# Mutational analysis of a nanobody designed against a DUF4325 protein

The target was a DUF4325 domain-containing protein from Flavobacteriaceae.

Target sequence: MTRKTNILSITSNTSTNLDGDLFFDFLKDNAVNDTVIVSIPGHVNLSSSFLNSSFGKYIDVFGMSKFKQNIKVSCNQSIFKQIKKYVDFYSDLVS

Starting nanobody, numbered sequentially along the chain: EVQLVESGGGLVQAGGSLRLSCAASGRSIDNHLMGWFRQAPGKERTFVARISMTGVRTYYADSVKGRFTISRDNAKNTVYLQMNSLKPEDTAIYYCAAMDLSQMSKEYQYWGQGTQVTVSS

Structure prediction before any mutation:
């Protein structure tokens, strides 16, 4: 049930909306009926454009409850805070 | 930078319908929340409708709910407002607006020039 995948196996970069679209396609295929753990190496930089077209699009289509239930991240504190900041922004906007 | 151009406004009798279009250029609106606003003569600009970046979620002002439908076609980089059962109170300049969600701001950063809708009794 639980799949663990390195984010760089899904997309070679995390800086553009197009990079985020690749990640969204993975989440759509793997994280709607199942839980995934996405590992994000400490050197990776996540742009707001990437987060918008990946996690933002996921929450837009499937909702915050599905996001919390099925998508887990394995990352350092700095990256986690960045993701949380974006998710809180988007959740507040669409709630 | 996104440039927005509204079209489809005009003069219509009460009870009639109009369909407004908002053509976006410069950049894709795929990652933008899109909205329609209106401004009647001598009044402040007010919210009409907004649509999420995928089109799944829509929101309407109470005054238009059930009569207006916002939609989008991201492949055509275009947003629409279907206005049915029009009333004289709907007379206004209608503006399309875009919020770039990548900027993590709740402000609409881009606005069109507006299109006039006039509803006669």
């Amino acid at each position: 049930m639980t799949r663990k995948t390195n984010i760089l196996s899904i997309t070679s970069n995390t800086s553009t909306n197009l990079d985020g679209d690749l990640f969204f396609d993975f989440l759509k295929d793997n994280a709607v009926n199942d839980t995934v753990i996405v590992s994000i190496p400490g050197h990776v930089n996540l742009s707001s454009s990437f987060l918008n077209s990946s996690f933002g699009k996921y929450i837009d289509v499937f909702g915050m409850s599905k996001f919390k239930q099925n998508i887990k991240v394995s990352c350092n504190q700095s990256i986690f805070k960045q993701i949380k900041k974006y998710v809180d922004f988007y959740s507040d906007l669409v709630s | 930078e996104v440039q927005l151009v509204e079209s489809g406004g005009g003069l219509v009798q009460a009870g009639g319908s109009l369909r407004l279009s908002c053509a976006a250029s410069g950049r894709s609106i795929d990652n933008h929340l899109m909205g329609w606003f209106r401004q009647a003569p001598g009044k402040e600009r007010t919210f009409v409708a907004r649509i999420s970046m995928t089109g799944v979620r829509t929101y309407y002002a109470d005054s238009v709910k059930g009569r207006f439908t916002i939609s989008r076609d991201n492949a055509k980089n275009t947003v629409y407002l279907q206005m049915n059962s029009l009333k004289p109170e709907d007379t206004a300049i209608y503006y399309c607006a875009a919020m770039d969600l990548s900027q993590m701001s709740k402000e609409y950063q881009y606005w069109g020039q507006g299109t006039q809708v006039t509803v006669s009794s």

All structures and outcomes described here express a structure prediction model's view of the interface, and none was measured in the laboratory.

1. Predicted binding by the K106R variant, mutated in CDR3, resembled that of the starting design. The lysine had only grazed target F89, D92 and L93, whereas the arginine formed a salt bridge with D92 and rested against L93. The added charge pair brought no evident benefit, perhaps because it barely repaid the cost of displacing water. The starting sequence remained the working design.

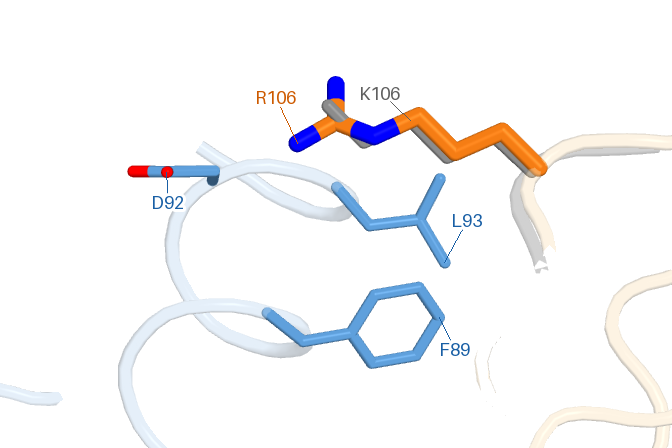
K106R beside target F89, D92 and L93, with the old side chain in gray, the new one in orange and target residues in blue. In every panel, a dashed line is a polar contact in that particular model; only those that persist from model to model count as bonds in the text.

2. With G55L and Y59N in CDR2 and S102I in CDR3, the binder's hold was predicted to loosen greatly. N59 lost the tyrosine's hydrogen bond to the backbone of target V94, L55 found no stable partner, and residue 102 shifted from target S49 to S48. Binder M53 also withdrew from target G56, K57 and D60. Disturbance of CDR2 was a plausible cause, although no single mutation could be blamed, and none was kept.

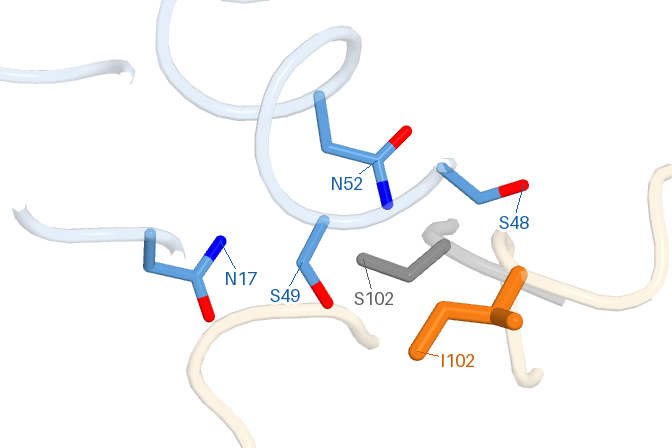
S102I with target N17, S48, S49 and N52.

3. S102L was assessed alone, and the verdict was a predicted gain. Serine had lain against target S49, while leucine reached S48 and N52. Elsewhere, binder R57 and K106 gained packing with target V94 and L93, respectively, although CDR2 gave up contacts with target I59 and V61. The longer side chain may have covered this helical surface more fully. S102L entered the working design.

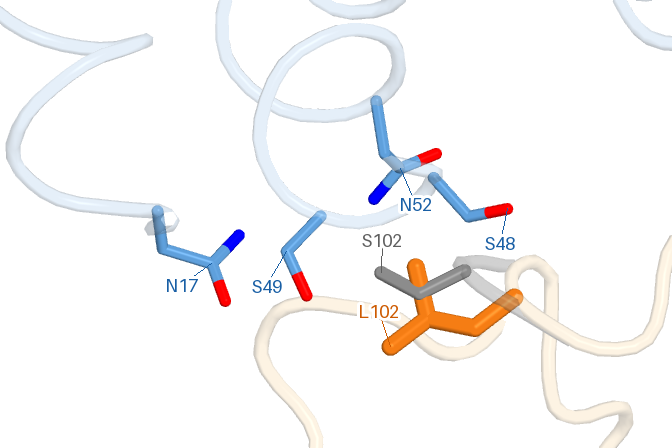
S102L with target N17, S48, S49 and N52.

4. The CDR2 variant T54A/Y59R was set against the working design, and its modelled binding was inferior. Alanine preserved the main-chain hydrogen bond to target D60 but lacked the hydroxyl through which threonine also bonded to it. R59 merely brushed target S95, giving up the tyrosine's hydrogen bond and packing with target V94. Either loss could have mattered, and both mutations were discarded.

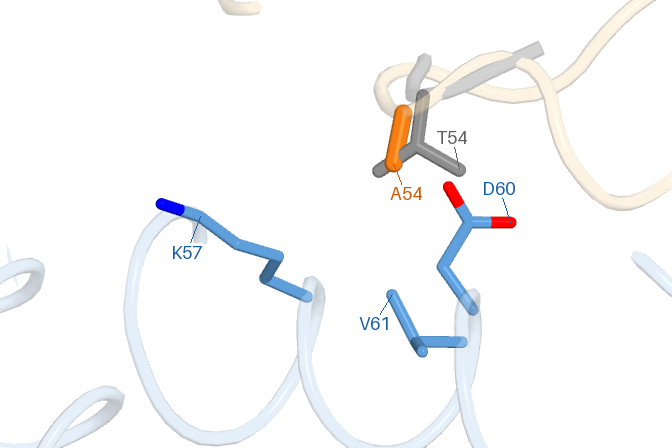
T54A beside target K57, D60 and V61.

5. Computed binding by the variant carrying S52D in CDR2 and S105G in CDR3 trailed far behind that of the working design. Binder S52 had hydrogen-bonded to target D60, while S105 had only skimmed target F89. The variant could not be placed reliably on the target, so its contacts were unknown. Repulsion between the new aspartate and target D60 was a reasonable inference, though glycine could also have loosened CDR3. Neither mutation was retained.

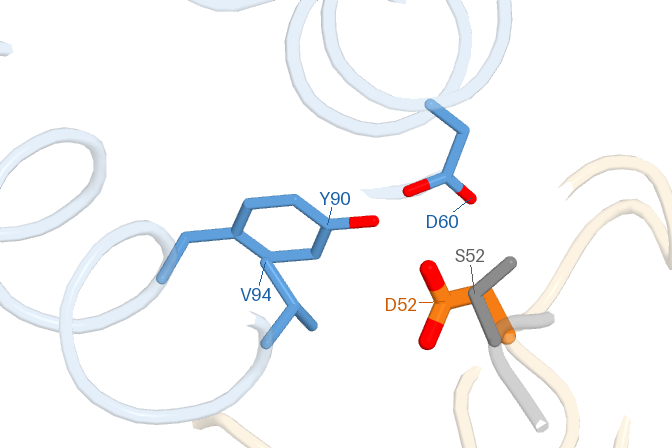
S52D with target D60, Y90 and V94.

6. With V56T in CDR2, the binder's hold was expected to stay about the same. Valine had packed against target V61, whereas the similarly sized but more polar threonine made only glancing contact with target D60 and V61. This small hydrophobic contact therefore appeared to contribute little. The working design kept V56.

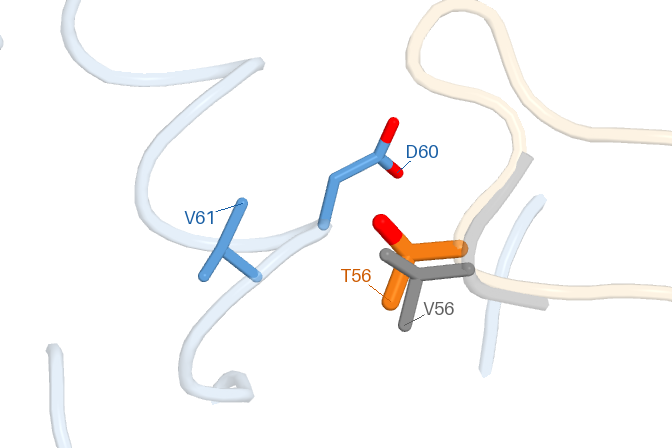
V56T beside target D60 and V61.

7. For S52L and Y59W together, the verdict was a predicted loss. Both new side chains still touched their target partners, L52 against D60 and W59 against V94, but the hydrogen bonds of the original hydroxyl groups were gone. Binder R50 and M99 also lost contacts with target L93, as did L101 with target Y90. Added bulk apparently failed to compensate, and the pair was set aside.

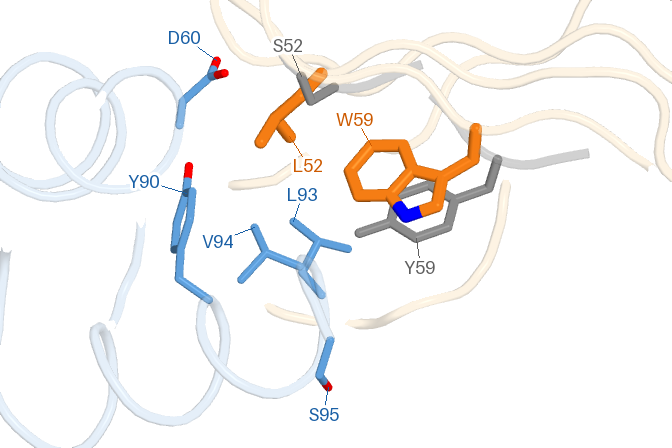
S52L and Y59W with target D60, Y90, L93 and V94.

8. Compared with the working design, the T54A/G55S variant was far inferior in predicted binding. Alanine again removed the side-chain hydrogen bond to target D60, S55 lacked even glycine's light touch on that residue, and binder L102 left target N52. Glycine permits backbone angles that other residues adopt poorly, so its replacement may have strained the CDR2 turn, but the two effects were not separated. Both mutations were dropped.

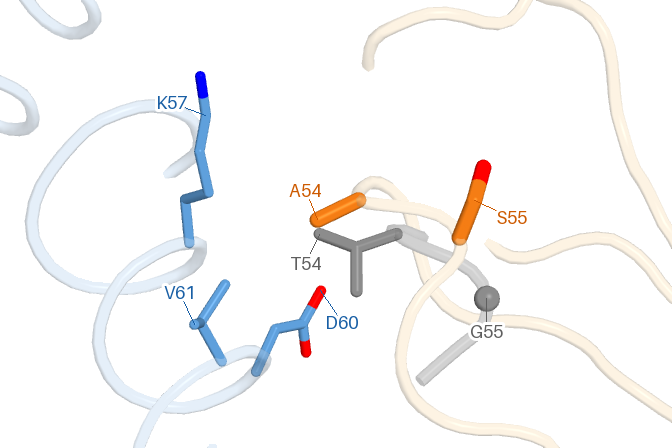
T54A and G55S beside target K57, D60 and V61.

9. Modelled binding by the S52R/G55T/L101I variant fell far short of that of the working design. Previously, binder S52 had bonded to target D60, with G55 close by, and L101 in CDR3 had lain against the rings of target F89 and Y90. No dependable arrangement emerged for the new complex. Arginine might have been too large for the serine's site despite its complementary charge, but there were no contacts to test this idea. The working design was unchanged.

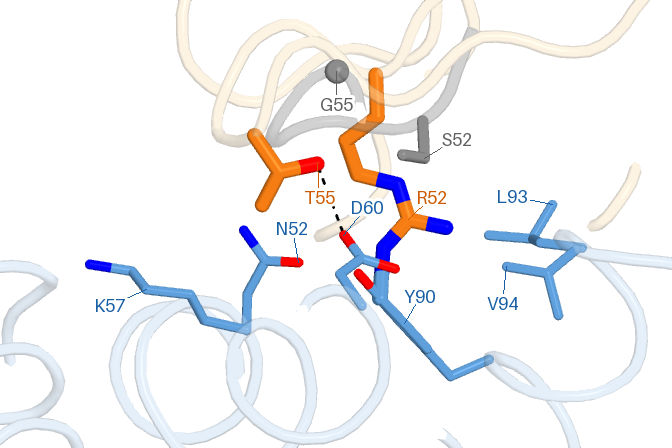
S52R and G55T with target N52, K57, D60 and Y90.

10. With D30S in CDR1, M53L in CDR2 and M104Y in CDR3, the binder's hold was predicted to tighten. S30 only just reached target N17, where aspartate had made no lasting contact. L53 kept methionine's packing with target N52 and Y90, lost that with G56, and added a backbone hydrogen bond to Y90. Y104 met the same target residues as methionine, K85, Y86 and F89, a largely aromatic patch that may suit a ring. Binder R57 also gained contacts with target I59 and D60. Credit could not be apportioned, and all three mutations were carried forward.

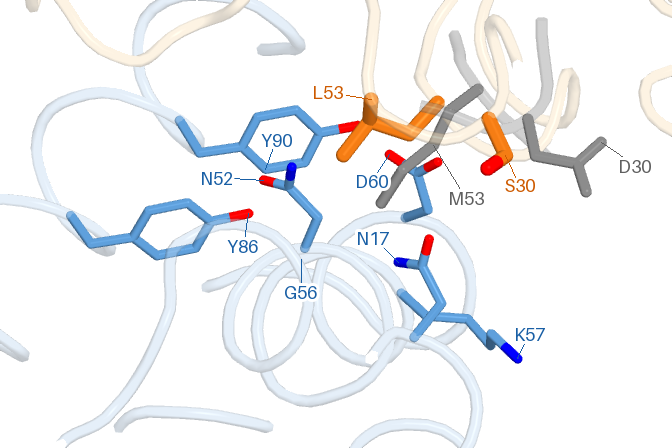
M53L and D30S with target N17, N52, G56 and Y90.

11. T54A was next evaluated with Y104V, and the result was a large predicted loss. A54 still packed against target K57 and D60 but could not supply the hydroxyl bond to D60. Valine retained only F89 of the target patch that tyrosine had spanned, presumably being too short to reach K85 and Y86. CDR2 and CDR3 thus seemed to be weakened together, and the variant was rejected.

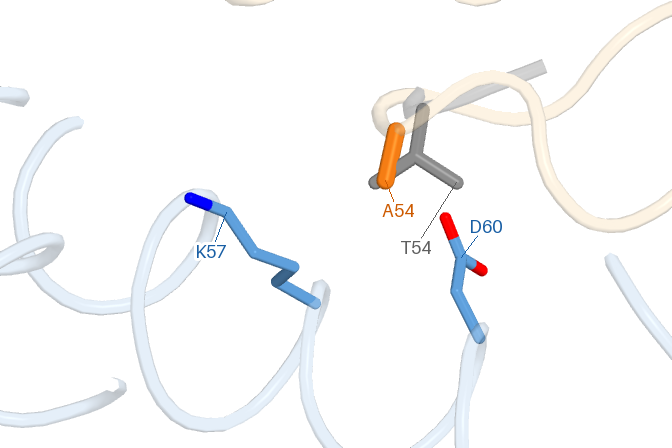
T54A beside target K57 and D60.

12. When the L53F/R57Y/Y104M variant was set against the working design, its computed binding proved inferior. F53 reached target G56 but lost the backbone hydrogen bond to target Y90. Y57 preserved packing with target D60 and V94, yet lacked arginine's hydrogen bonds to the main chain of target I59 and D60. M104 made no steady contact with target Y86, and binder N31 lost its bond to target N17. These losses probably outweighed the contacts gained, and none of the mutations was adopted.

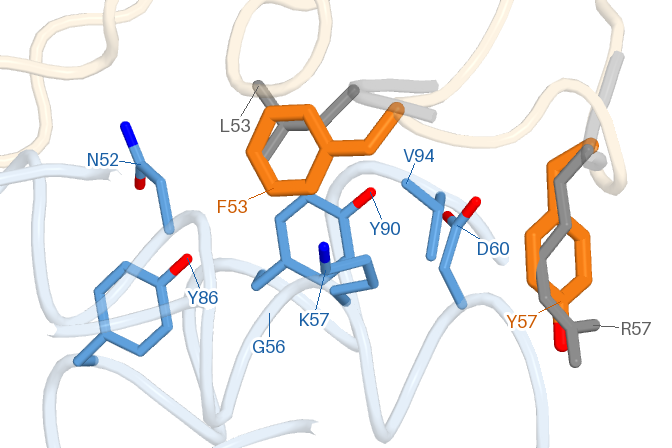
L53F and R57Y with target N52, G56, D60, Y90 and V94.

13. Predicted binding by the Y104K variant trailed that of the working design. Where tyrosine had covered target K85, Y86 and F89, lysine only brushed target S48 and F89. As a single mutation, it gave direct support to the value of packing at this position. A flexible, charged side chain was probably a poor match for two aromatic rings and a neighbouring lysine. Y104 was retained.

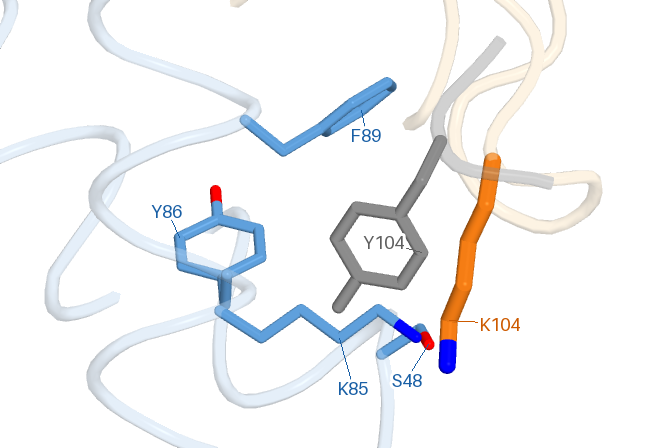
Y104K with target S48, K85, Y86 and F89.

14. With L33V in CDR1 and S52I and G55S in CDR2, the binder's hold was expected to weaken sharply. L33 had rested on target L93, S52 had bonded to target D60, and G55 had lain just within reach of that aspartate. The prediction yielded no trustworthy binding geometry, so new contacts could not explain the result. It was nevertheless consistent with the earlier losses in variants altered at S52 or G55. The mutations were not kept.

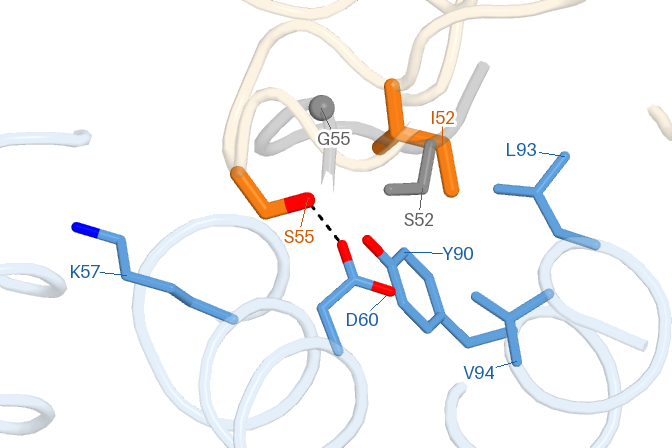
S52I and G55S with target K57, D60, Y90 and L93.

15. For the combination of R57Y, L102N and Y104M, the verdict was a large computed loss. Y57 again lacked the hydrogen bonds to the backbone of target I59 and D60. However, N102 kept leucine's contact with target S48 and added a hydrogen bond to target N52, while M104 still covered target K85, Y86 and F89. Removal of the arginine and of the ring at 104 may both have contributed, but the contacts did not account for the size of the decline. The working design stood.

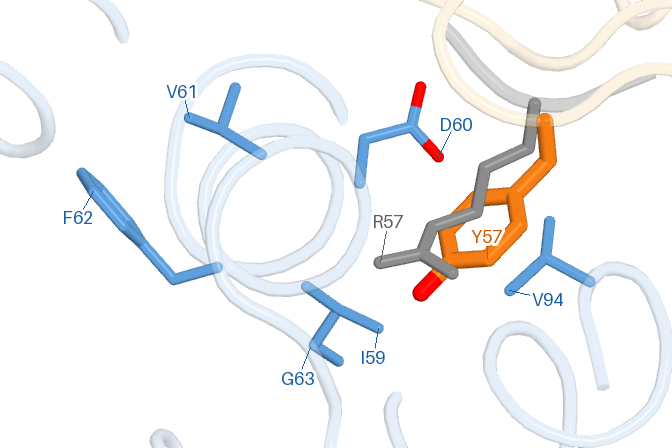
R57Y beside target I59, D60 and V94.

16. The T54H variant was compared with the working design and found inferior in predicted binding. Histidine kept the main-chain bond to target D60 and the packing with target K57, and added a hydrogen bond to the backbone of target N52. It gave up threonine's side-chain bond and packing with D60, which suggested that these were worth more than the new interaction. T54 stayed in place.

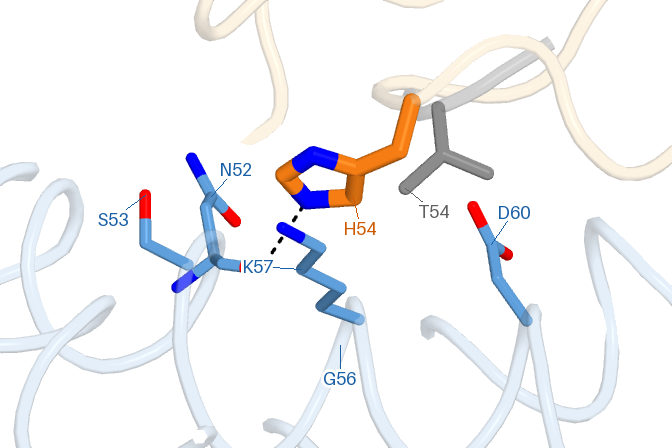
T54H with target N52, G56, K57 and D60.

17. Modelled binding by the Y59F/L102Q variant surpassed that of the working design. By this stage binder Y59 no longer made a stable target contact, and phenylalanine restored packing with target V94, a nonpolar partner suited to a ring without a hydroxyl. Q102 lay against target S48 as leucine had, and its amide may have been more comfortable on that polar surface. Neither mutation was tested alone, and both joined the working design.

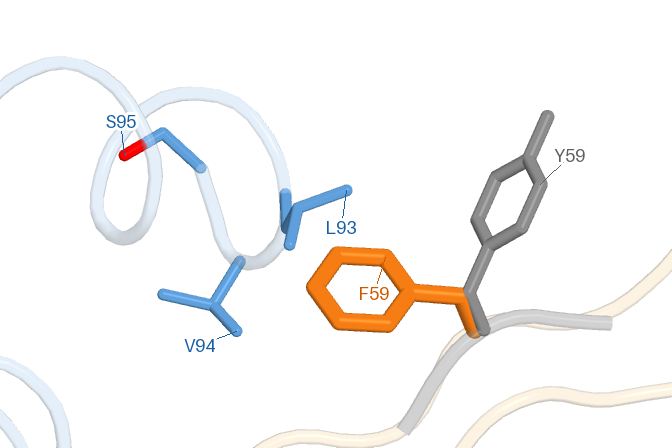
Y59F beside target L93, V94 and S95.

18. With S52N, F59G and S105M present, the binder's hold was predicted to loosen markedly. N52 still hydrogen-bonded to target D60 and also pressed against target D60 and V94, while G59 lost the ring's contact with V94. M105, like serine, scarcely met target F89. Hydrogen bonds from binder R50, L53 and R57 to target L93, Y90 and I59, respectively, disappeared. Crowding at 52, the missing ring at 59, or both may have shifted CDR2, and the variant was discarded.

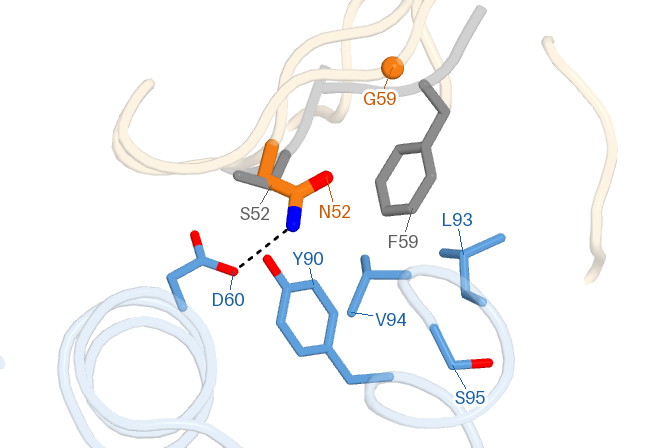
S52N and F59G with target D60, Y90, L93 and V94.

19. T54S was assessed alone, and the predicted effect was neutral. Serine kept both the main-chain and side-chain hydrogen bonds to target D60, while losing threonine's packing with target K57. Taken with the alanine and histidine variants, this implied that the hydroxyl mattered more than the methyl group. The working design kept T54.

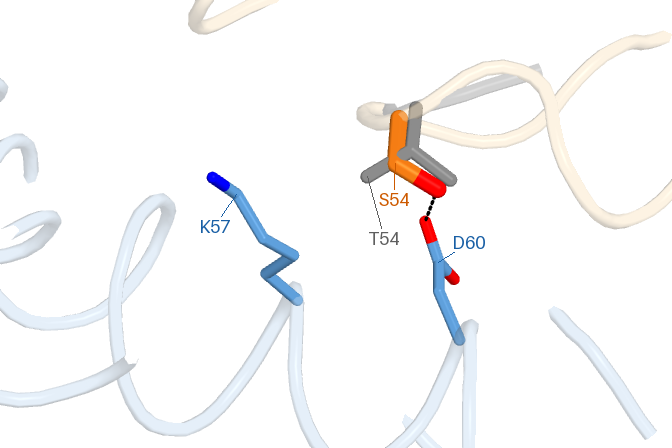
T54S beside target K57 and D60.

The best design overall was variant 17, which differed from the start by D30S, M53L, Y59F, S102Q and M104Y. It was predicted to bind far better than the starting nanobody, and its interface was modelled with confidence.

Final sequence: EVQLVESGGGLVQAGGSLRLSCAASGRSISNHLMGWFRQAPGKERTFVARISLTGVRTFYADSVKGRFTISRDNAKNTVYLQMNSLKPEDTAIYYCAAMDLQQYSKEYQYWGQGTQVTVSS

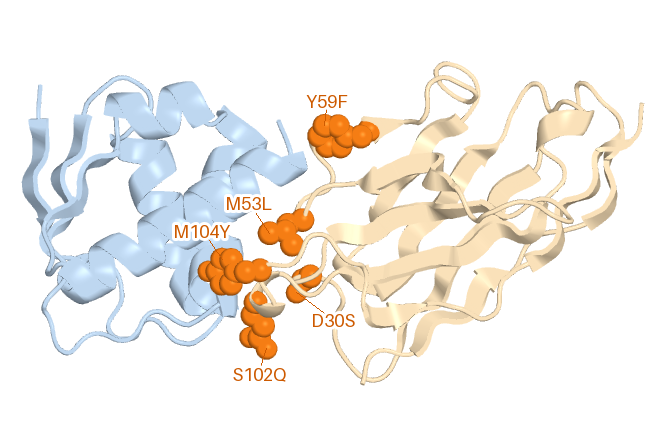
The whole final complex, with the target in pale blue, the binder in pale orange and the side chains that differ from the start as orange spheres.

Taken together, the predictions favored a binder that surrounded target D60 with hydrogen-bond donors from CDR2. This meant serine at 52, a small hydroxyl residue (threonine or serine) at 54, and arginine at 57 to reach the backbone of target I59 and D60. Every variant that replaced S52, G55 or R57 fared worse, although each also carried other mutations.

Around this polar centre, the predictions favored nonpolar and aromatic packing along the target helix from K85 to V94. Binder Y104 covered target K85, Y86 and F89, binder L53 and L101 met target Y90, binder L33 and M99 met target L93, and binder F59 met target V94. At binder position 102, leucine or glutamine reaching target S48 featured in improved designs, although that contact did not rescue the combinations containing isoleucine or asparagine. Binder N31 and R50, which were never varied, supplied further hydrogen bonds, and conservative changes at 56 and 106 made little difference.

The changes to avoid, on the same computed evidence, were loss of the hydroxyl at 54 and lysine at 104. Less certainly, because they occurred only in combinations, the predictions also disfavored a larger or charged residue at 52, a side chain at 55, loss of the ring at 59 and a short side chain at 104.